# Minibinder mutations against an AcrR family regulator

The target was an AcrR family transcriptional regulator from Negativicoccus succinicivorans.

Target sequence: MKDKILKTAEKVITRRGTKFTMDELAAALNMSKRTLYEQFASKEELIETIFLVRMDRWEEYHHKLMEDAEIPVERFLHDYFIPSSKDYTIVTSELLGLLLRHYPNVKEKLLARSENEWERLEAYLTRQKEAGNIETPDIQVLIFILQSLMVFATSKYVENNDAKQYMKSLEDSIAVVLTGILPKK

Starting binder sequence: MSPFYKFMEELLEAAEEALEEAEEEEEKNPGSEKVKKAKKKAKKLILLSMAALFGGPFAEIIVGILLNN

A model of the two together, with the target as the first chain:
Amino acid sequence: MKDKILKTAEKVITRRGTKFTMDELAAALNMSKRTLYEQFASKEELIETIFLVRMDRWEEYHHKLMEDAEIPVERFLHDYFIPSSKDYTIVTSELLGLLLRHYPNVKEKLLARSENEWERLEAYLTRQKEAGNIETPDIQVLIFILQSLMVFATSKYVENNDAKQYMKSLEDSIAVVLTGILPKK
Amino acid sequence: MSPFYKFMEELLEAAEEALEEAEEEEEKNPGSEKVKKAKKKAKKLILLSMAALFGGPFAEIIVGILLNN
Repeated sequence: MKDKILKTAEKVITRRGTKFTMDELAAALNMSKRTLYEQFASKEELIETIFLVRMDRWEEYHHKLMEDAEIPVERFLHDYFIPSSKDYTIVTSELLGLLLRHYPNVKEKLLARSENEWERLEAYLTRQKEAGNIETPDIQVLIFILQSLMVFATSKYVENNDAKQYMKSLEDSIAVVLTGILPKK
Repeated sequence: MSPFYKFMEELLEAAEEALEEAEEEEEKNPGSEKVKKAKKKAKKLILLSMAALFGGPFAEIIVGILLNN
């Protein structure tokens, strides 16, 4: 069962970083190394799958938010950018480093997924502007502002390991953006 | 490809190059101050790359990083 393996792997990675072995993971799962390799051909494939499965779940969640006509754009932007789940993905900078060095296609996959999400958001916000739910002179400018905000807010707090401050900063930033794009009345 | 895609791509490439430099320096002078500096540079570029890749639509990944670092 791949989901159980992935969840246990995230816990092992948290404790051992990228130095964990497939033997250690198999032991933590009470399964043979052979059974584990039948599900994942390599450690690098396992780590890549952790990233991709989480991105799949968020992409599906975002799609549901975009398709729900009852969610006002104010709530949408909050829920789209502000994680509220208690089921956090446990990922480290060492994990991404491992993928970049040892899995030659990971970079292209991650880039394509991130670009696709920004394109879907652009399409959604364009529809919201056309419907009169937001007012902005240029959707491309709004996307640029959101991208810039998210990159700088994230980079500031990732080095400080302060999840509460990060979340607060995101919430305040989205509130500022909304003040600029919601209709005045 | 968008300008933001190109920005993300350039950060990832820089991070990859910095990792390679750190590995090469570790092989030449294990545990040296040069190795420590190279690893710090690589980590900084990886963190910037993660911010660019995930710091918007995939913020759950970023929170996971913060809770474990």

All structures and binding outcomes here were computed, not measured.

## Trial 1: L53->Y and G56->T

Binder L53, in helix 2, lay against target L110 and L111 and made a backbone hydrogen bond to S114. Binder G56, in the following loop, grazed target F81, W118 and M150. Mutating them to tyrosine and threonine was computed to be unfavorable against the starting design, which remained the reference.

Y53 kept the hydrogen bond but lost target L110, while T56 met target Y80 and F81. Binder Y5 and M8 lost target L111, suggesting that the added bulk disturbed helix 1.

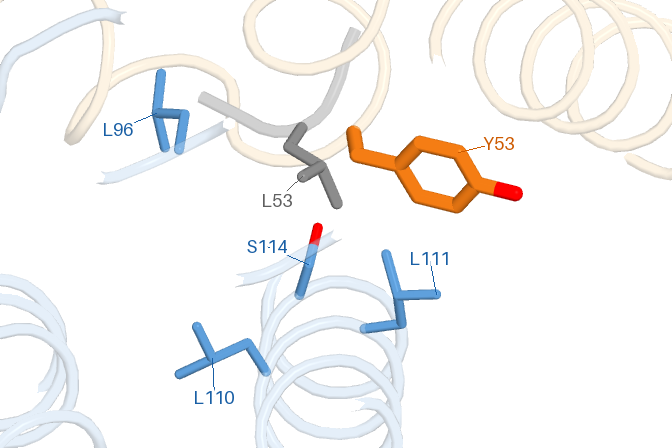
L53->Y, with the old side chain in gray, the new one in orange, and target L96, L110, L111 and S114 in blue. Throughout, dashed lines are the polar contacts of just the one model drawn; the text follows the consensus of the predictions, so the two can differ.

## Trial 2: I65->V

In helix 3, binder I65 made only light contact with target T89, V91 and T92. Shortening it to valine was computed to be unfavorable, and the mutation was dropped.

V65 settled against target V91, T92 and S93, but binder Y5, M8 and E23 lost packing with target L111, S114 and R101, respectively. Those helix 1 losses may have outweighed the local gain.

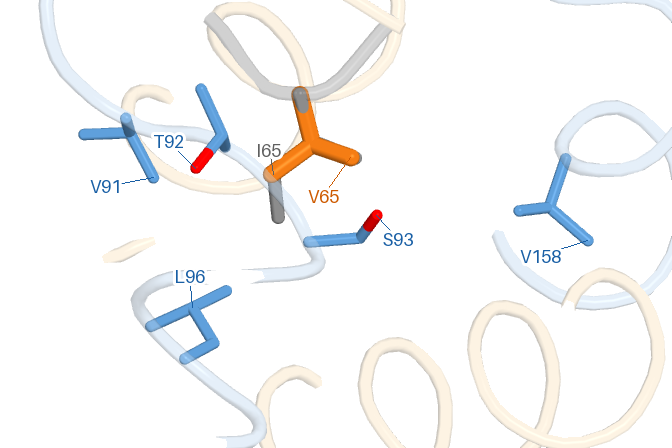
I65->V beside target V91, T92, S93, L96 and V158.

## Trial 3: K44->Q and L66->M

Binder K44, in helix 2, brushed target E159, while binder L66, in helix 3, sat among target V158, N161, A163 and Y166. Glutamine and methionine at these positions were computed to be favorable, and both entered the reference.

Q44 still only brushed target E159. M66 kept the leucine's partners and added target Y157, plausibly because its longer, flexible chain could reach the ring. Neither mutation was tested alone, so removing the lysine's charge may also have mattered.

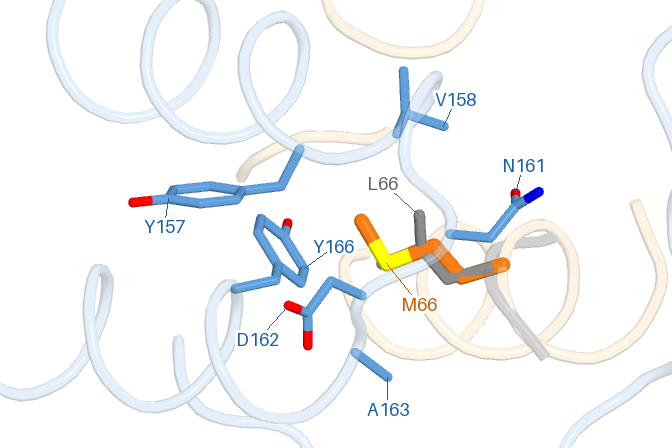
L66->M among target Y157, V158, N161, A163 and Y166.

## Trial 4: A52->Q and E60->V

Binder A52, in helix 2, skimmed target S114 and V151. Binder E60, in helix 3, formed a salt bridge with target R54, hydrogen-bonded to W58 and rested against W58, S85 and Y88. The change to glutamine and valine was computed to be strongly unfavorable and was discarded.

No reliable binding pose emerged, so new contacts could not be assigned. Valine cannot replace glutamate's polar interactions, and glutamine may have been too large for the alanine's space.

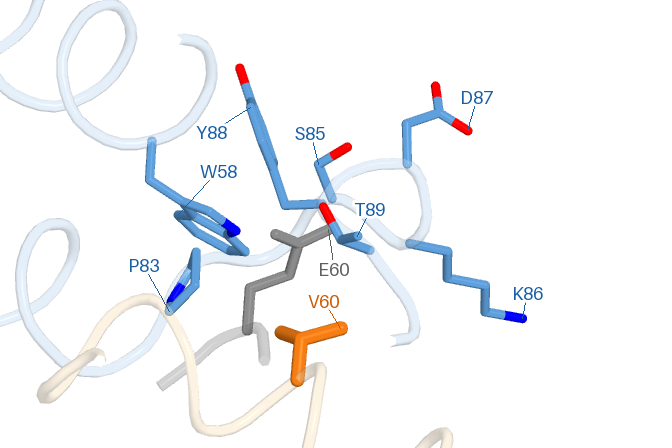
E60->V with target W58, P83, S85, Y88 and T89.

## Trial 5: F54->A and G56->Y

The ring of binder F54, in helix 2, lay against hydrophobic target residues F51, M55 and L110, while binder G56 lightly touched target F81, W118 and M150. Alanine at 54 with tyrosine at 56 was computed to be strongly unfavorable, leaving the reference unchanged.

The binder shifted, bringing A54 against target W118. Y56 contacted target M55, E59, R113, S114 and E117, hydrogen-bonding to E59 and the R113 backbone. These gains apparently could not offset losing the F54 packing and the backbone hydrogen bond from binder P57 to target H62.

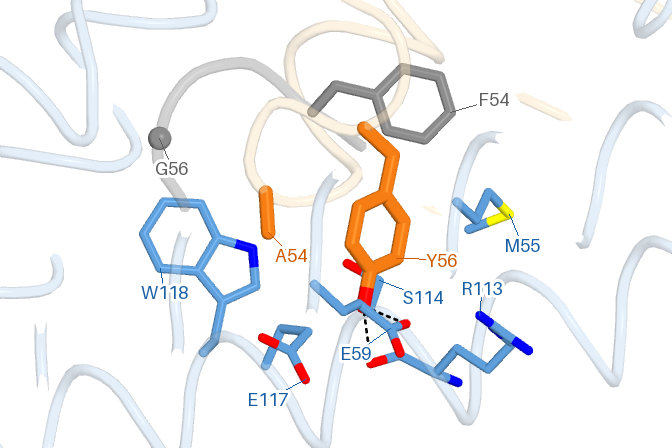
G56->Y and F54->A near target M55, E59, R113, E117 and W118, with the old binder laid onto the new pose.

## Trial 6: F4->W and E60->Y

This trial put tryptophan in place of binder F4, which met target W118, Q147 and V151 from helix 1, and tyrosine in place of binder E60, the polar partner of target R54 and W58. The pair was computed to be strongly unfavorable and was not kept.

W4 lost target W118, and Y60 lay against target P83 and M167, away from the glutamate's partners. As in trial 4, removing the carboxylate was a plausible cost, although the accompanying mutation could also have been responsible.

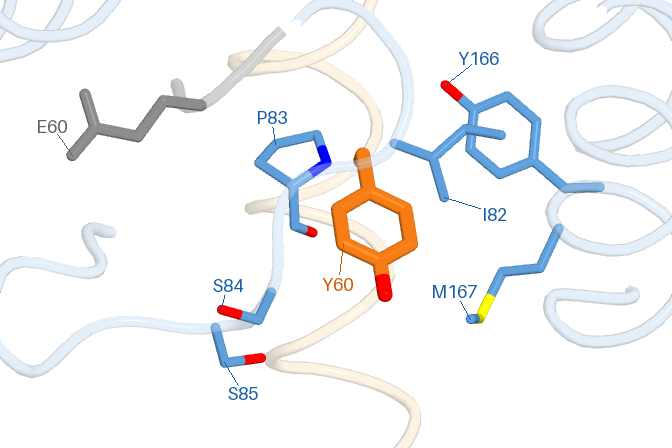
E60->Y near target P83, S85, Y166 and M167, with the old binder superposed on the new pose.

## Trial 7: Y5->L

Binder Y5, in helix 1, rested on target L111 and E115. Leucine there was computed to be unfavorable, so tyrosine stayed.

L5 touched the same residues, but the hydrogen bond between binder S2 and target E115 disappeared. The broad aromatic ring may have helped position that glutamate or the start of the binder helix.

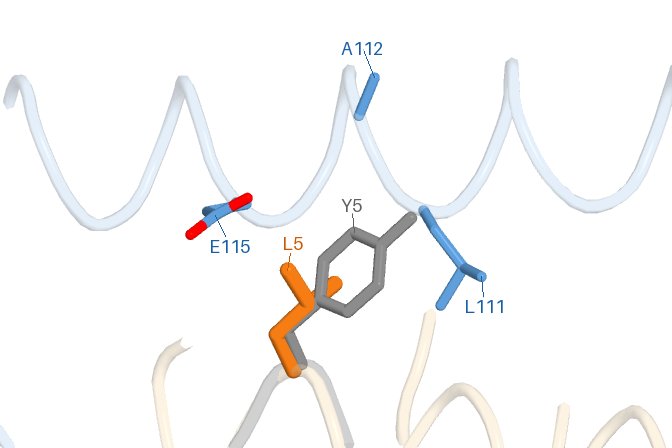
Y5->L beside target L111, A112 and E115.

## Trial 8: F7->Y and I61->V

In the reference, binder F7 of helix 1 grazed target V151, and binder I61 of helix 3 leaned on target R54. Adding a hydroxyl to the first and trimming the second to valine was computed to be unfavorable. Neither was retained.

Y7 packed more closely on target V151, and V61 met target W58 and T92. Elsewhere the changes were mixed: binder L48 gained target T154 and S155, for example, while binder I62 and A51 lost them, respectively. The contacts gave no clear explanation.

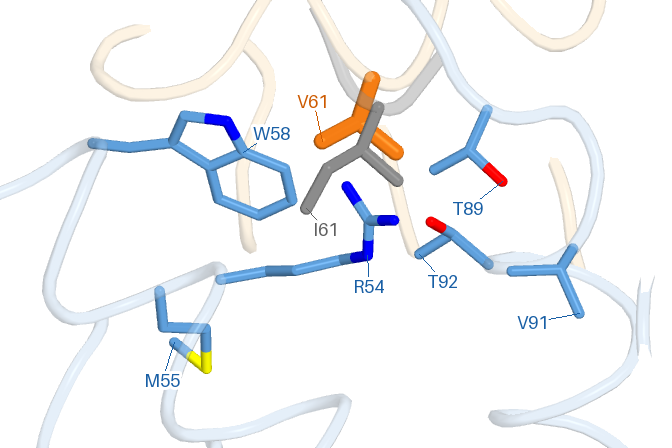
I61->V among target R54, W58, T89, V91 and T92.

## Trial 9: A15->M and F58->I

Binder A15, in helix 1, just reached target L100, while binder F58, in the loop, nestled among target M55, W58, E59 and E117. Computed to be strongly unfavorable, the methionine and isoleucine combination was set aside.

M15 packed against target L100, but I58 had none of the ring's partners and only skimmed target M150. Binder S2, F4 and Y5 also lost contacts. A shorter, branched side chain probably could not fill the phenylalanine's site, though M15 may have contributed.

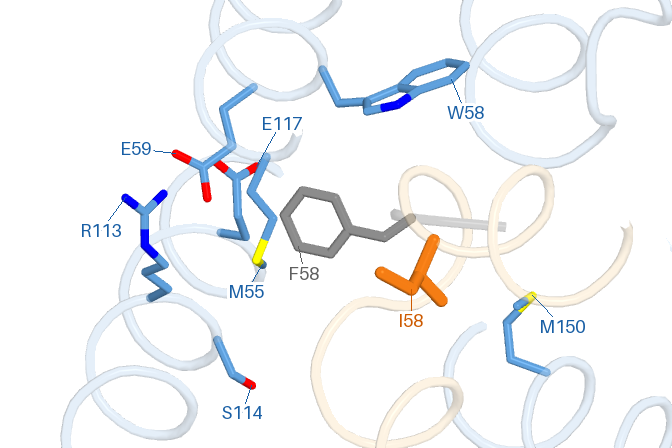
F58->I with target M55, W58, E59, E117 and M150.

## Trial 10: G56->A and I61->V

Binder G56, close to target F81, W118 and M150, became alanine, and binder I61, against target R54, became valine. The result was computed to be unfavorable, and the reference stood.

A56 met target Y80 and F81, and V61 met target W58 and V91, while binder S2, M50 and A51 lost contacts. Together with trials 1 and 5, this suggested that the loop needed glycine's small size or backbone freedom. However, valine at 61 had also featured in unfavorable trial 8.

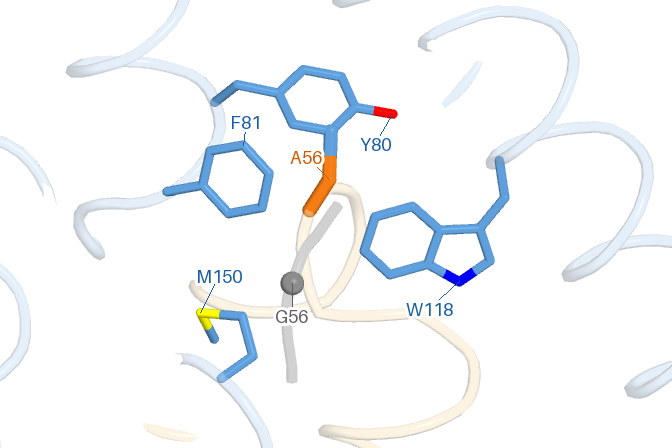
G56->A beside target Y80, F81, W118 and M150.

## Trial 11: F4->Y and A59->G

Binder F4 contacted target W118, Q147 and V151, and the methyl group of binder A59, in helix 3, contacted target P83 and Y166. Their replacement by tyrosine and glycine was computed to be unfavorable and was not carried forward.

Y4 kept the same partners, whereas G59 scarcely reached the alanine's. Glycine may have cost both packing and helix stability, although a penalty for the new hydroxyl could not be excluded.

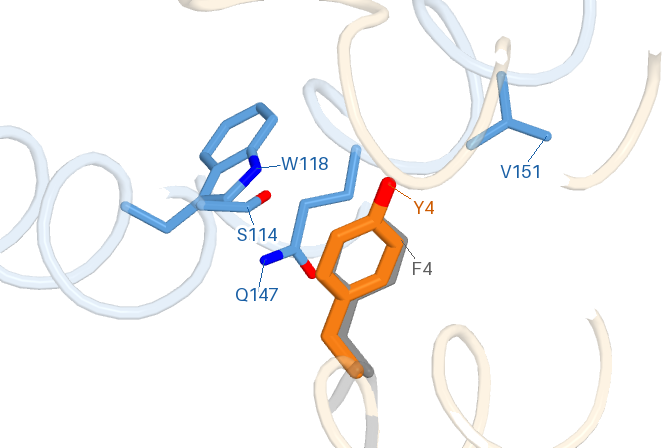
F4->Y beside target S114, W118, Q147 and V151.

## Trial 12: F58->L

Leucine replaced binder F58, whose ring lay against target M55, W58, E59 and E117. This single mutation was computed to be unfavorable, and phenylalanine remained.

L58 instead touched target T154 and Y166. Neighboring binder P57 lost its packing with target Y80 and its backbone hydrogen bond to H62. Neither leucine nor isoleucine had occupied the original site, suggesting that the aromatic ring anchored the loop in a way hydrophobicity alone could not.

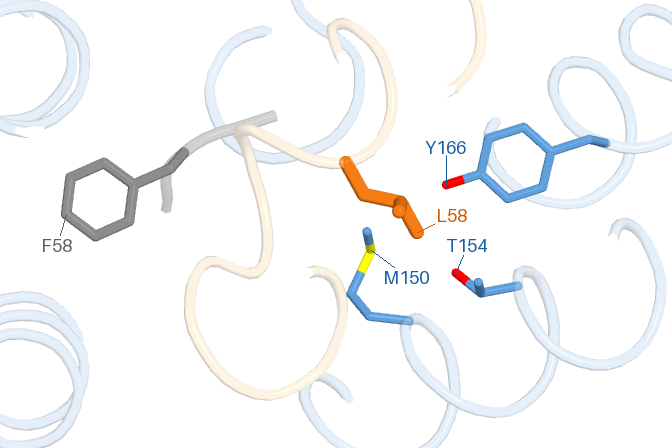
F58->L near target M150, T154 and Y166, with the old binder overlaid on the new pose.

## Trial 13: L19->F and I65->M

Binder L19, in helix 1, lay across target G97, L100 and R101, and binder I65 rested on target V91. Phenylalanine and methionine in their places were computed to be unfavorable, so both were dropped.

F19 traded target L100 for S93, and M65 spread over target V91, T92, S93 and L96. Binder K43 gained contacts, but binder S2, F4 and M8 lost some. Accommodating the larger side chains may have loosened the start of helix 1.

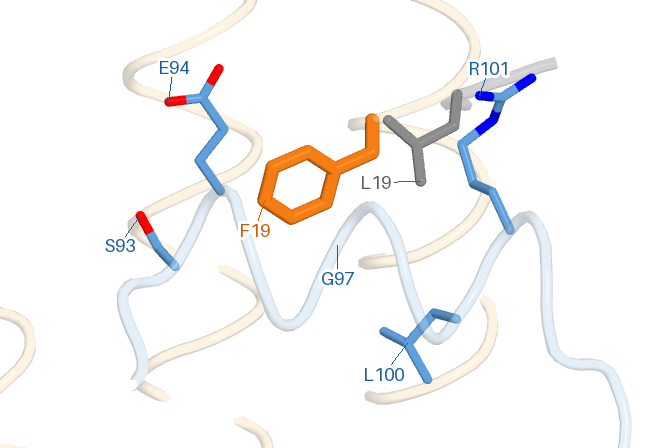
L19->F beside target S93, G97, L100 and R101.

## Trial 14: I65->V

Binder I65, in contact with target V91, was shortened to valine in a reference that now carried Q44 and M66. The mutation was computed to be favorable and joined the reference.

V65 held on to target V91, and binder K43 gained a salt bridge with target E94, perhaps through a small adjustment in packing. The same mutation had been unfavorable in trial 2, so its effect appeared to depend on the surrounding sequence, possibly the adjacent M66.

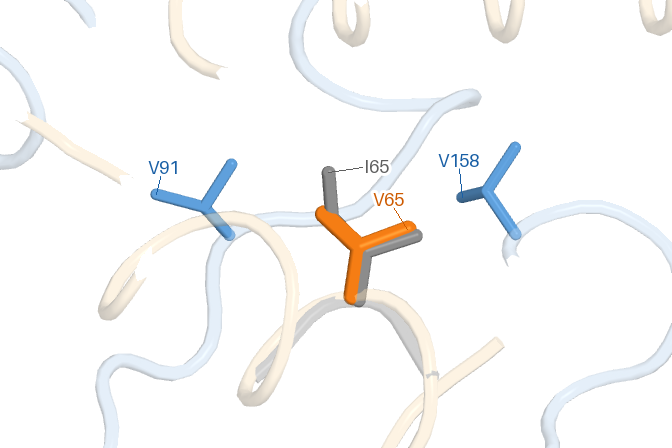
I65->V beside target V91 and V158.

## Trial 15: V63->I

Binder V63, in helix 3, fitted among target P83, Y88, Y166 and M167. Extending it by one carbon to isoleucine was computed to be strongly unfavorable, and valine was kept.

I63 lost target Y88. Although binder L48 gained contacts, binder L47 lost target S93 and E159, and the salt bridge from binder K43 disappeared. The site probably had little spare room, so extra bulk may have altered how helix 2 sat.

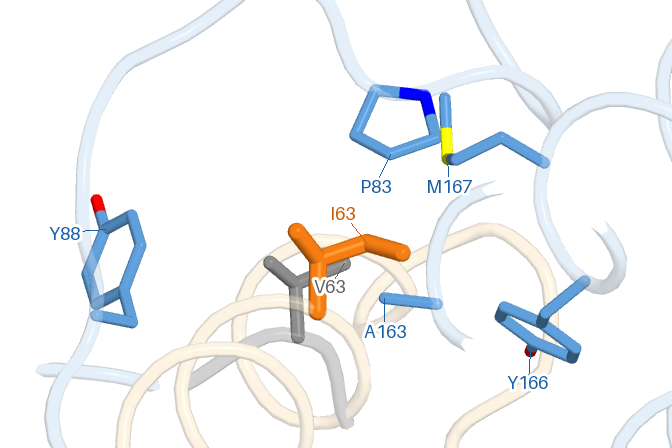
V63->I among target P83, Y88, A163, Y166 and M167.

## Trial 16: E20->D and V35->I

Binder E20, in helix 1, lay against target R101, while binder V35, in helix 2, had no consistent target contact. Aspartate and isoleucine together were computed to be strongly unfavorable, and neither was adopted.

D20 formed a salt bridge with target R101, but the start of helix 1 rearranged. Binder F4 exchanged target W118 and V151 for F144, and binder S2 lost its hydrogen bond to target E115. The contacts at the mutated positions did not explain so large a penalty.

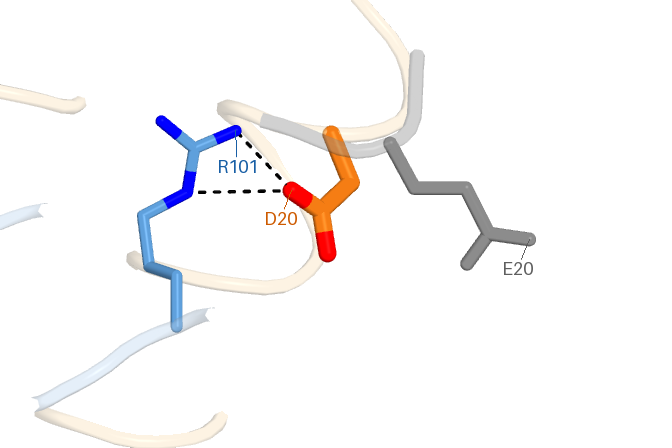
E20->D beside target R101.

## Final design

The best design carried K44->Q, L66->M and I65->V. It was computed to be far more favorable than the start, with a confidently predicted interface.

Final binder sequence: MSPFYKFMEELLEAAEEALEEAEEEEEKNPGSEKVKKAKKKAKQLILLSMAALFGGPFAEIIVGVMLNN

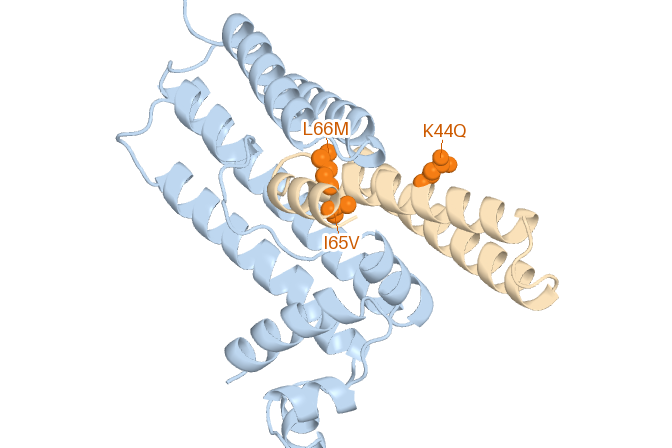
The final complex, with the target in pale blue, the binder in pale orange and side chains that differ from the start as orange spheres.

## What the predictions favored

The predictions favored a broad, largely hydrophobic interface spanning all three binder helices. In and beside the loop, they favored aromatic binder F54 against target F51, M55 and L110, and aromatic binder F58 against target M55, W58, E59 and E117. The best design also kept glycine at 56, the P57 backbone bond to target H62, alanine at 59 and glutamate at 60. Of these positions, only 58 was mutated alone.

Helix 3 favored closely matched sizes: valine at 63, flexible methionine at 66 and, alongside Q44 and M66, valine at 65. Helix 1 kept aromatic F4 and Y5 and aliphatic M8, L12 and L19. Binder E16, E23 and K43 supplied salt bridges to target K107, R101 and E94, respectively.

The predictions argued against aliphatic replacements at binder positions 5 and 58 and extra bulk at 63. Paired mutations also cautioned against shrinking F54, enlarging F4 or G56, and removing the charge of E60. New local contacts often came with losses elsewhere, especially at the start of helix 1, so the favored mutations were those that left the rest of the interface largely intact.